The starting design is a 65-residue minibinder that lays two helices across the β-strands of its target, a bacterial DUF503 domain-containing protein.

Target sequence: MPVVGLLSLELYLPNASSLKEKRMVLRSVKDRLRKFNIAIAETDHHNLWQRARLDVVAISTDTKTVDQALAAAENEIERVYPGLVCNSRVEFLT

Starting binder sequence: GNMTRRERRRNKRKIILIMLDFYDQQSEEDKPVIKKIIRIAVKRLAADEDEEARREFFEMADKMP

Here is the predicted structure of the unmutated complex.
Amino acid sequence: MPVVGLLSLELYLPNASSLKEKRMVLRSVKDRLRKFNIAIAETDHHNLWQRARLDVVAISTDTKTVDQALAAAENEIERVYPGLVCNSRVEFLT
Amino acid sequence: GNMTRRERRRNKRKIILIMLDFYDQQSEEDKPVIKKIIRIAVKRLAADEDEEARREFFEMADKMP
């Protein structure tokens, strides 16, 4: 069964004092996630300093691989930036 | 969630663009199967949209070589 999984992350950055600081954090997150077989983009809150929405996509021929890729991505963010993710949701598009 | 229809459509476009980026990252060996999976997902994302939005989504997916 072909599988597309979407992980939607709401990020809270209480200490960001500019859009530049926010973008540096998001760049770091995206860079660290390159080692996982996923794609990622900022999809909302672009003009807010203290909030971001990131959507992460994993695609595979089986559900376990998609689940594992999305879980690994979220675990890496939590490891490096504890508490950055204030809400997360996983849904399957297929 | 009380997202408007236009906001949901905009998010779907972003998701499709993310899927196309994922496709570009794949090996040549994997691209045919990933392309098929993405087309299925795009069809499902388009299912509750009007004809113009469906056409747009399918045109985006057709950009995969």

All structures and binding effects described here are predicted by computation; none is measured in a laboratory.

On the binder's first helix, I15, I18, M19 and F22 cover a largely hydrophobic surface that includes target V4, L6, A39, V57 and I59. Binder K14 hydrogen-bonds to the backbone of target T43, and Q26, in the binder's loop, to target N37. On the second helix, I34, I37 and I38 gather around target I59, A41 faces target V4, and R44 reaches target T94. Each mutant is made from, and compared with, the baseline, meaning the best design so far.

Would A41L help or hurt the interaction with the target?

Prediction: Hurt, and badly. Binder A41 sets a single methyl group against target V4, and with leucine there, no reliable bound arrangement emerges. The helix probably lies too close to the strand to admit a larger side chain, even a hydrophobic one.

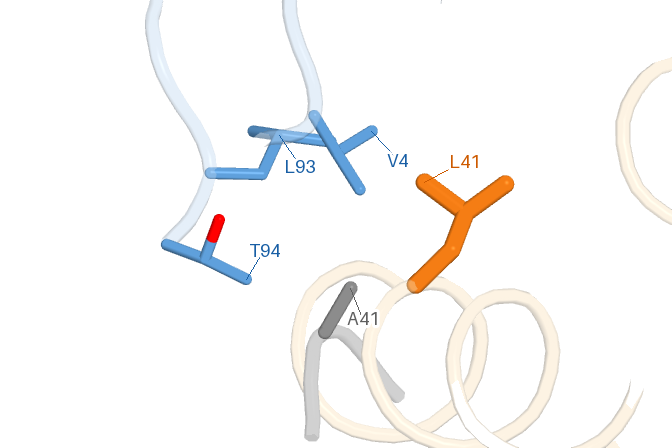
A41L beside target V4, L93 and T94, with the old side chain in gray, the new one in orange and target residues in blue. The close-ups each come from a single predicted structure, whose polar contacts are dashed; the discussion ignores those that don't recur across predictions.

Should the I15K mutant be considered a downgrade from the baseline?

Prediction: Yes, a large one. I15, on the first helix, rests against target L6, whereas the lysine mutant cannot be placed on the target with confidence. A likely reason is that a leucine offers nothing to offset the cost of burying a charge.

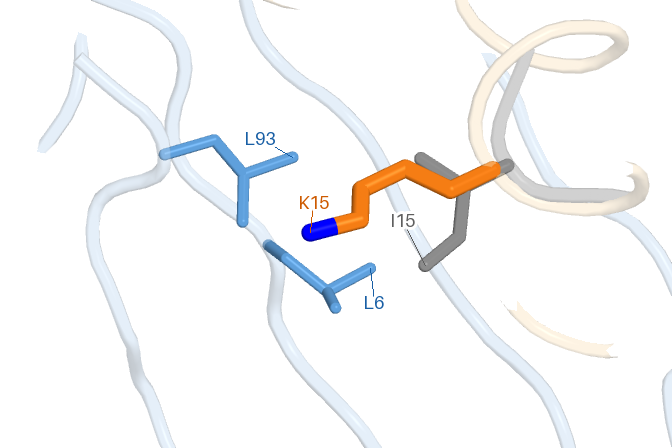
I15K overlaid on the baseline pose, with target L6 and L93.

Does Q26E reduce the binder's affinity for the target?

Prediction: Yes, computed affinity falls sharply. Q26 hydrogen-bonds to target N37 from the binder's loop, and the mutant's docking is uncertain. Glutamate has nearly the same shape as glutamine, so the suspects are its negative charge and the loss of the amide's hydrogen-bond donor.

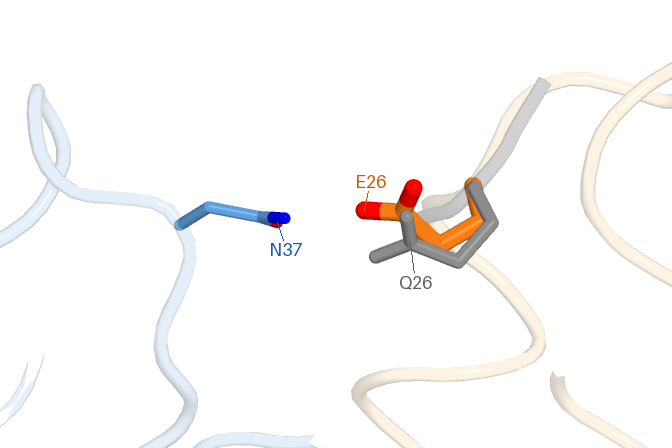
Q26E overlaid on the baseline pose, with target N37.

Would D21N help the interaction or hurt it?

Prediction: Help, a great deal. On the first helix, D21 only grazes target A39, while N21 settles against it. Elsewhere, binder M19 gains contact with target V57, and binder I40 with target T94. Removing a negative charge beside a hydrophobic patch plausibly makes this edge easier to shield from water. D21N is carried forward into the baseline.

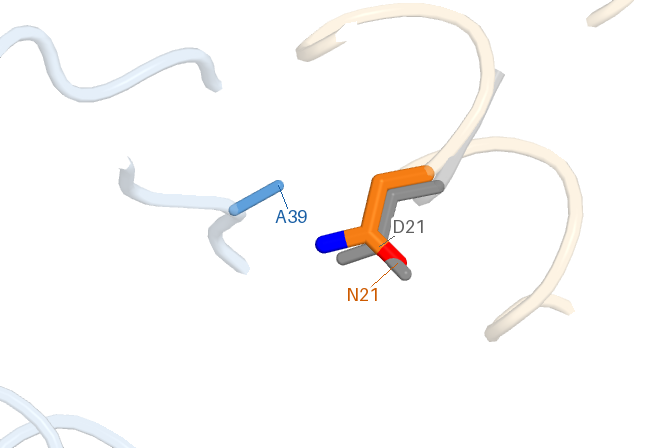
D21N beside target A39.

Is F22W a step down from this baseline?

Prediction: Yes, a long step down. F22, on the first helix, nestles among target N37, I38, A39 and I59. Tryptophan keeps the aromatic character but yields no convincing complex, which suggests that its double ring is too large or awkwardly shaped for the site.

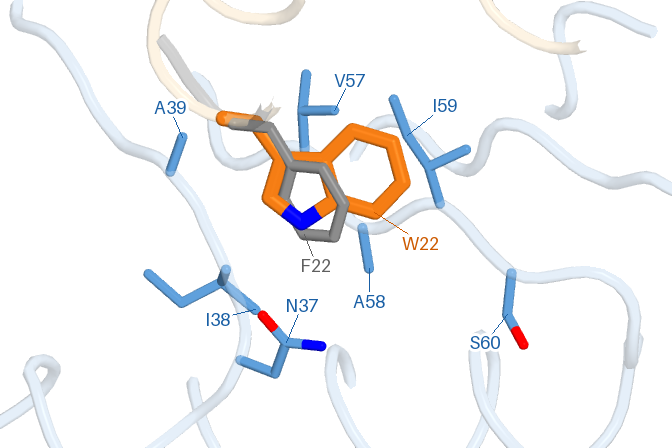
F22W overlaid on the baseline pose, with target N37, I38, A39 and I59.

Does A41M weaken binding?

Prediction: Yes, binding is expected to be much weaker. The second helix meets target V4 through this alanine, and methionine leaves the binder without a dependable pose. Since a flexible chain fares poorly just as branched leucine does, size is the likelier obstacle.

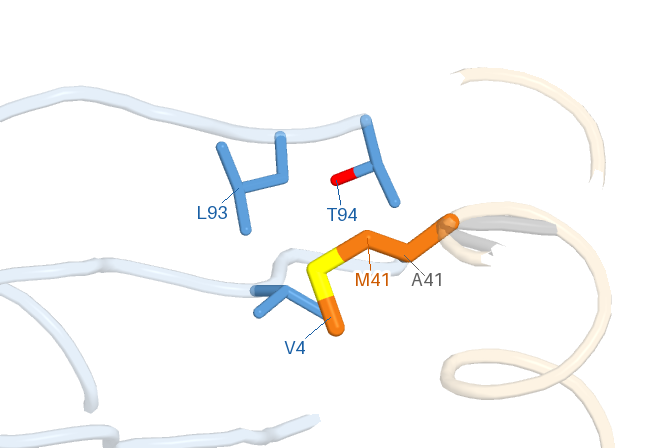
A41M overlaid on the baseline pose, with target V4, L93 and T94.

Would R44T help or hurt?

Prediction: Hurt, considerably. In the baseline, R44 extends from the second helix to lie against target L93 and hydrogen-bond to the backbone of target T94. Threonine only brushes L93 and makes no such bond. It appears too short to hold the end of the target chain.

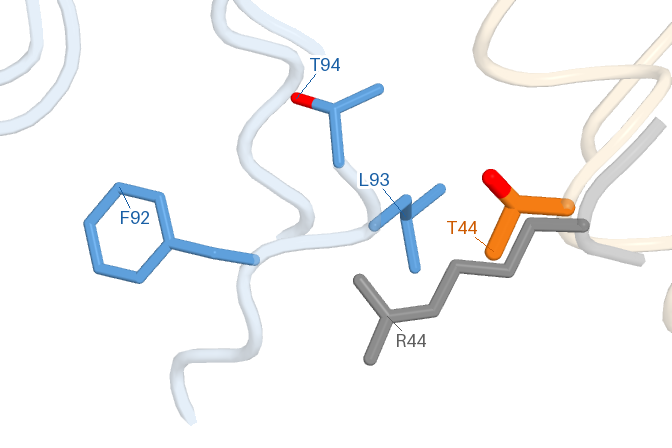
R44T beside target F92, L93 and T94.

Should we count I18Y as a downgrade?

Prediction: Yes, a severe one. I18 sits at the heart of the first helix's binding face, touching target A39, A41, D55 and V57. The tyrosine mutant has no well-defined position on the target. A long, rigid ring may not fit where the helix lies so close to the strands.

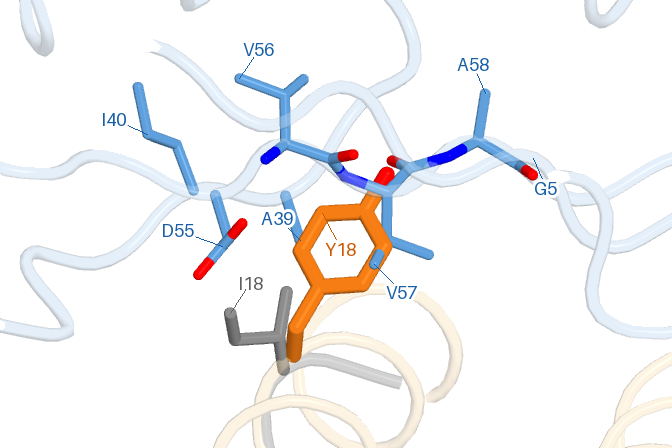
I18Y overlaid on the baseline pose, with target A39, D55 and V57.

Does F22R lower affinity for the target?

Prediction: Yes, modelled affinity drops steeply. The phenyl ring that covers target A39 and I59 gives way to a flexible, charged chain, and the bound pose becomes doubtful. Taken with F22W, this suggests that the site selects for both nonpolar character and a particular size.

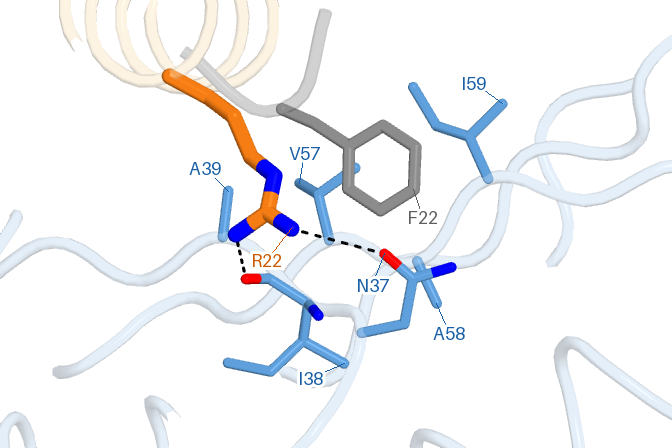
F22R among target N37, I38, A39 and I59.

Would the interaction gain or suffer from I18N?

Prediction: Suffer, greatly. Isoleucine supplies a hydrocarbon surface to target A39, A41 and V57, and with the smaller, polar asparagine no trustworthy pose is found. As both a larger and a smaller replacement lose, binder position 18 seems to need a compact aliphatic fit.

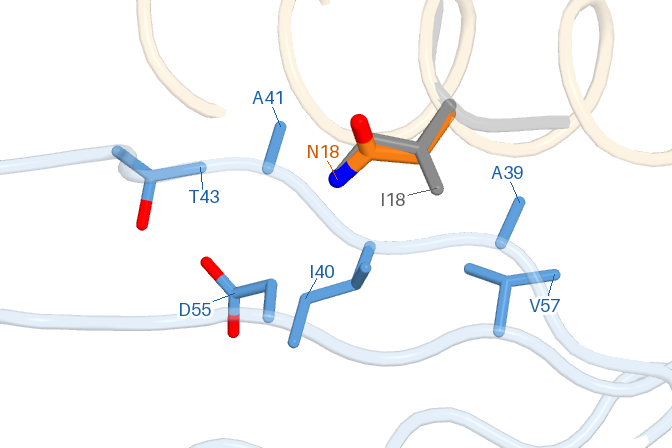
I18N overlaid on the baseline pose, with target A39, A41, D55 and V57.

Does the I37Q mutant rank below the baseline?

Prediction: Yes, far below. I37, on the second helix, fits against target P2, I59 and T61, where a strand meets neighbouring loops. How the glutamine mutant would sit is unresolved. Its amide is presumably a poor partner for the nonpolar proline and isoleucine.

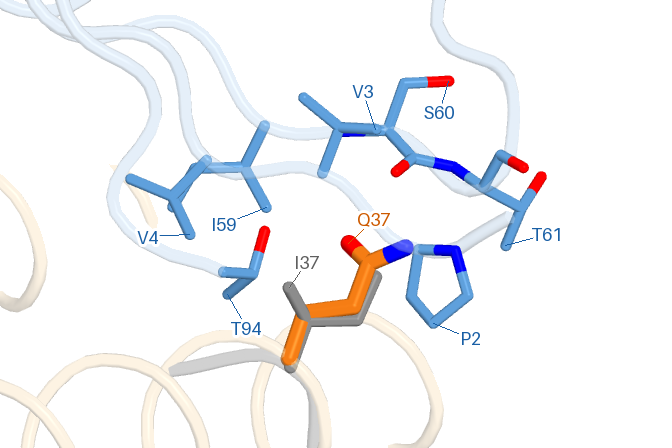
I37Q overlaid on the baseline pose, with target P2, I59 and T61.

Does I37H reduce affinity?

Prediction: Yes, predicted affinity decreases a lot. Histidine still meets target P2 and I59 but loses T61, and binder M19 also loses its contact with target I59. A flat, polar ring may disturb the packing that the two helices share around that residue.

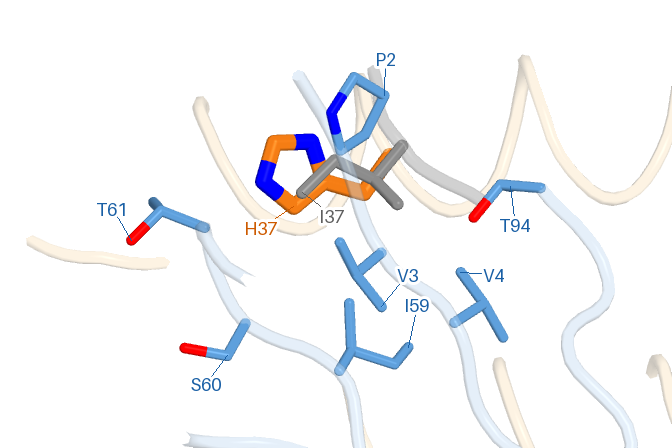
I37H beside target P2, I59 and T61.

Would R44G work for or against the interaction?

Prediction: Strongly against. Glycine removes the side chain that reaches target L93 and T94, and the complex can no longer be modelled with confidence. Glycine may also loosen the helix, but the loss of arginine's reach could explain both this result and R44T.

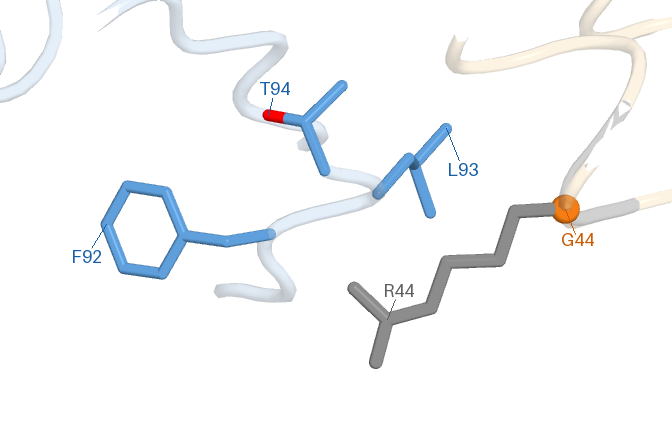
R44G overlaid on the baseline pose, with target F92, L93 and T94.

Should N11Y be considered a downgrade?

Prediction: No, an upgrade. N11, on the first helix, scarcely reaches target T43 and R53. Tyrosine lies against target T43, R53 and D55 and hydrogen-bonds to R53 and D55. Binder I15 also gains contact with target D55, while binder N21 eases away from target A39. Tyrosine probably suits this polar patch because its ring spans the gap and its hydroxyl can both donate and accept hydrogen bonds. N11Y joins D21N in the baseline.

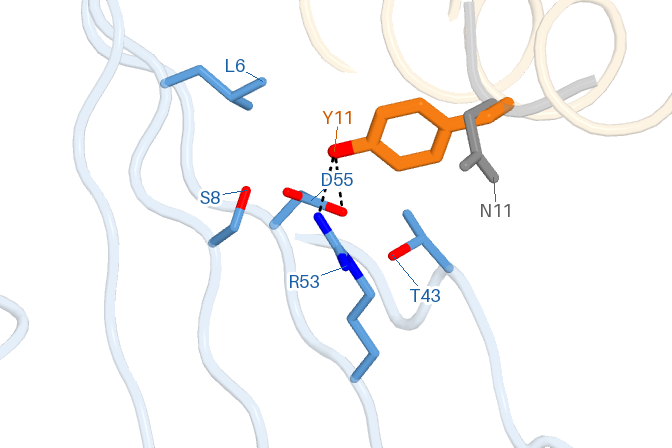
N11Y beside target T43, R53 and D55.

Does I40Y cost the binder any affinity?

Prediction: No, computed affinity seems steady. On the second helix, binder I40 now touches target P2, and tyrosine touches target T94 instead. This looks like an even trade at the rim of the interface, and the baseline keeps isoleucine.

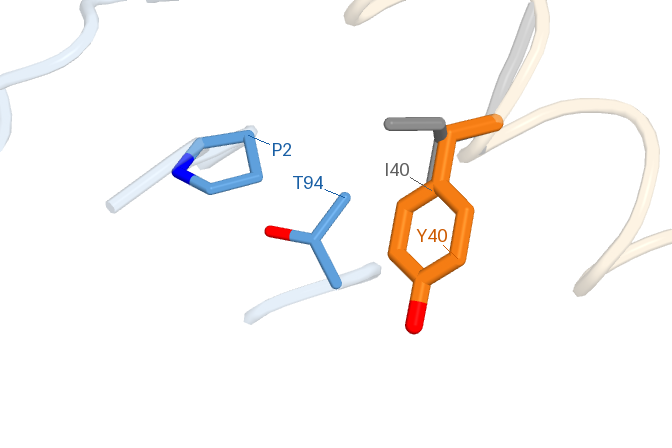
I40Y with target P2 and T94.

Would N21H help or hurt the interaction?

Prediction: Neither, really. In this baseline, asparagine and histidine alike only skim target A39. Their similar showing suggests that the benefit of D21N owes more to shedding aspartate's charge than to any special asparagine contact. N21 stays.

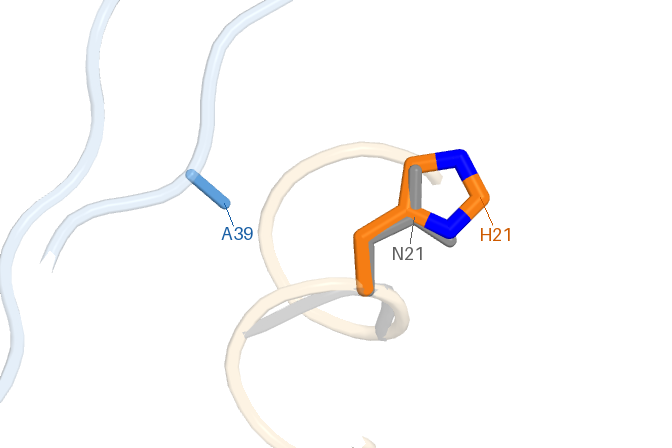
N21H beside target A39.

Is A41S a downgrade from the baseline?

Prediction: No, essentially a lateral move. Serine preserves the second helix's contact with target V4 and adds a hydrogen bond to the backbone of target L93. That fits the idea of a space limited to small side chains, and the new bond may merely repay the cost of taking a hydroxyl out of water. Alanine is retained.

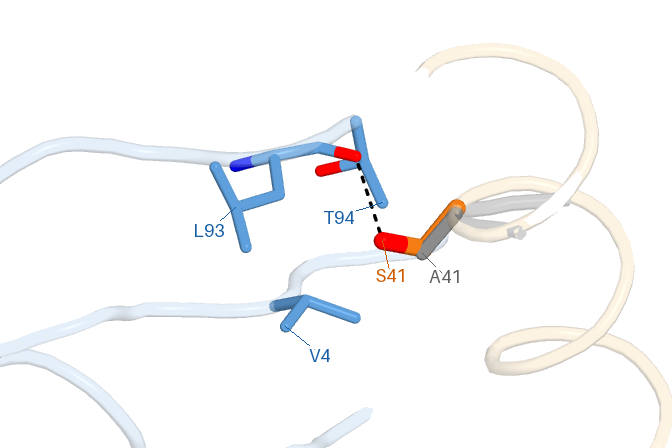
A41S beside target V4, L93 and T94.

Does R10E reduce the binder's affinity?

Prediction: No, modelled affinity is about the same. Neither arginine nor glutamate makes a lasting contact with the target from this spot on the first helix, which is probably why reversing the charge matters so little. The mutation is not carried forward.

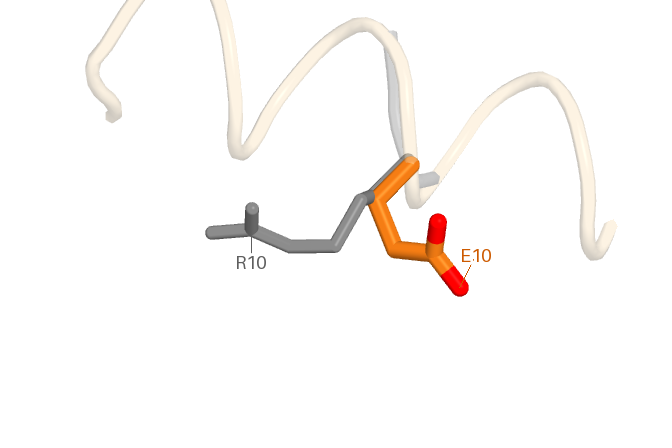
R10E, with no target residue close enough to be drawn.

The best design overall is N11Y/D21N, which is predicted to bind far better than the start and has a confidently modelled interface.

Its sequence: GNMTRRERRRYKRKIILIMLNFYDQQSEEDKPVIKKIIRIAVKRLAADEDEEARREFFEMADKMP

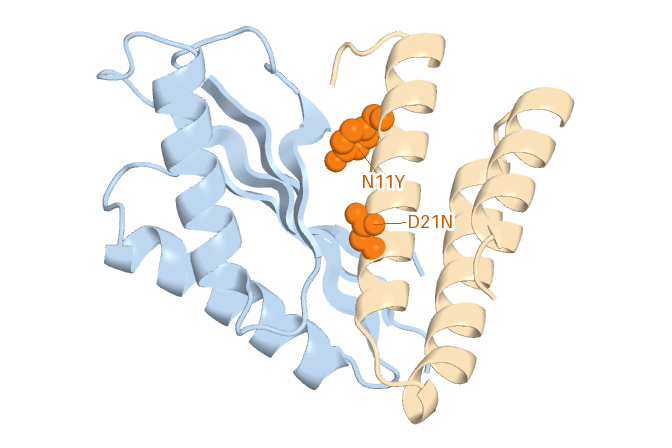
The final complex, with the target in pale blue, the binder in pale orange and the side chains introduced by N11Y/D21N as orange spheres.

So what does this target want from a binder? The predictions favor a closely fitted hydrophobic face across its strands: isoleucine at binder positions 15, 18 and 37 and phenylalanine at 22, with M19, I34 and I38 completing the packing around target I59. Opposite target V4, they favor a small residue at binder position 41, either alanine or serine.

Around that core, they favor binder side chains with the reach to meet polar partners: Y11 for target R53 and D55, Q26 for target N37, and R44 for the chain end at target T94. Binder position 21 does better with asparagine or histidine than with aspartate, while positions 10 and 40 tolerate the replacements tried. The predictions argue against polar, charged or oversized replacements for the large hydrophobic residues, bulk at binder position 41, negative charge at 21 or 26, and a short side chain at 44.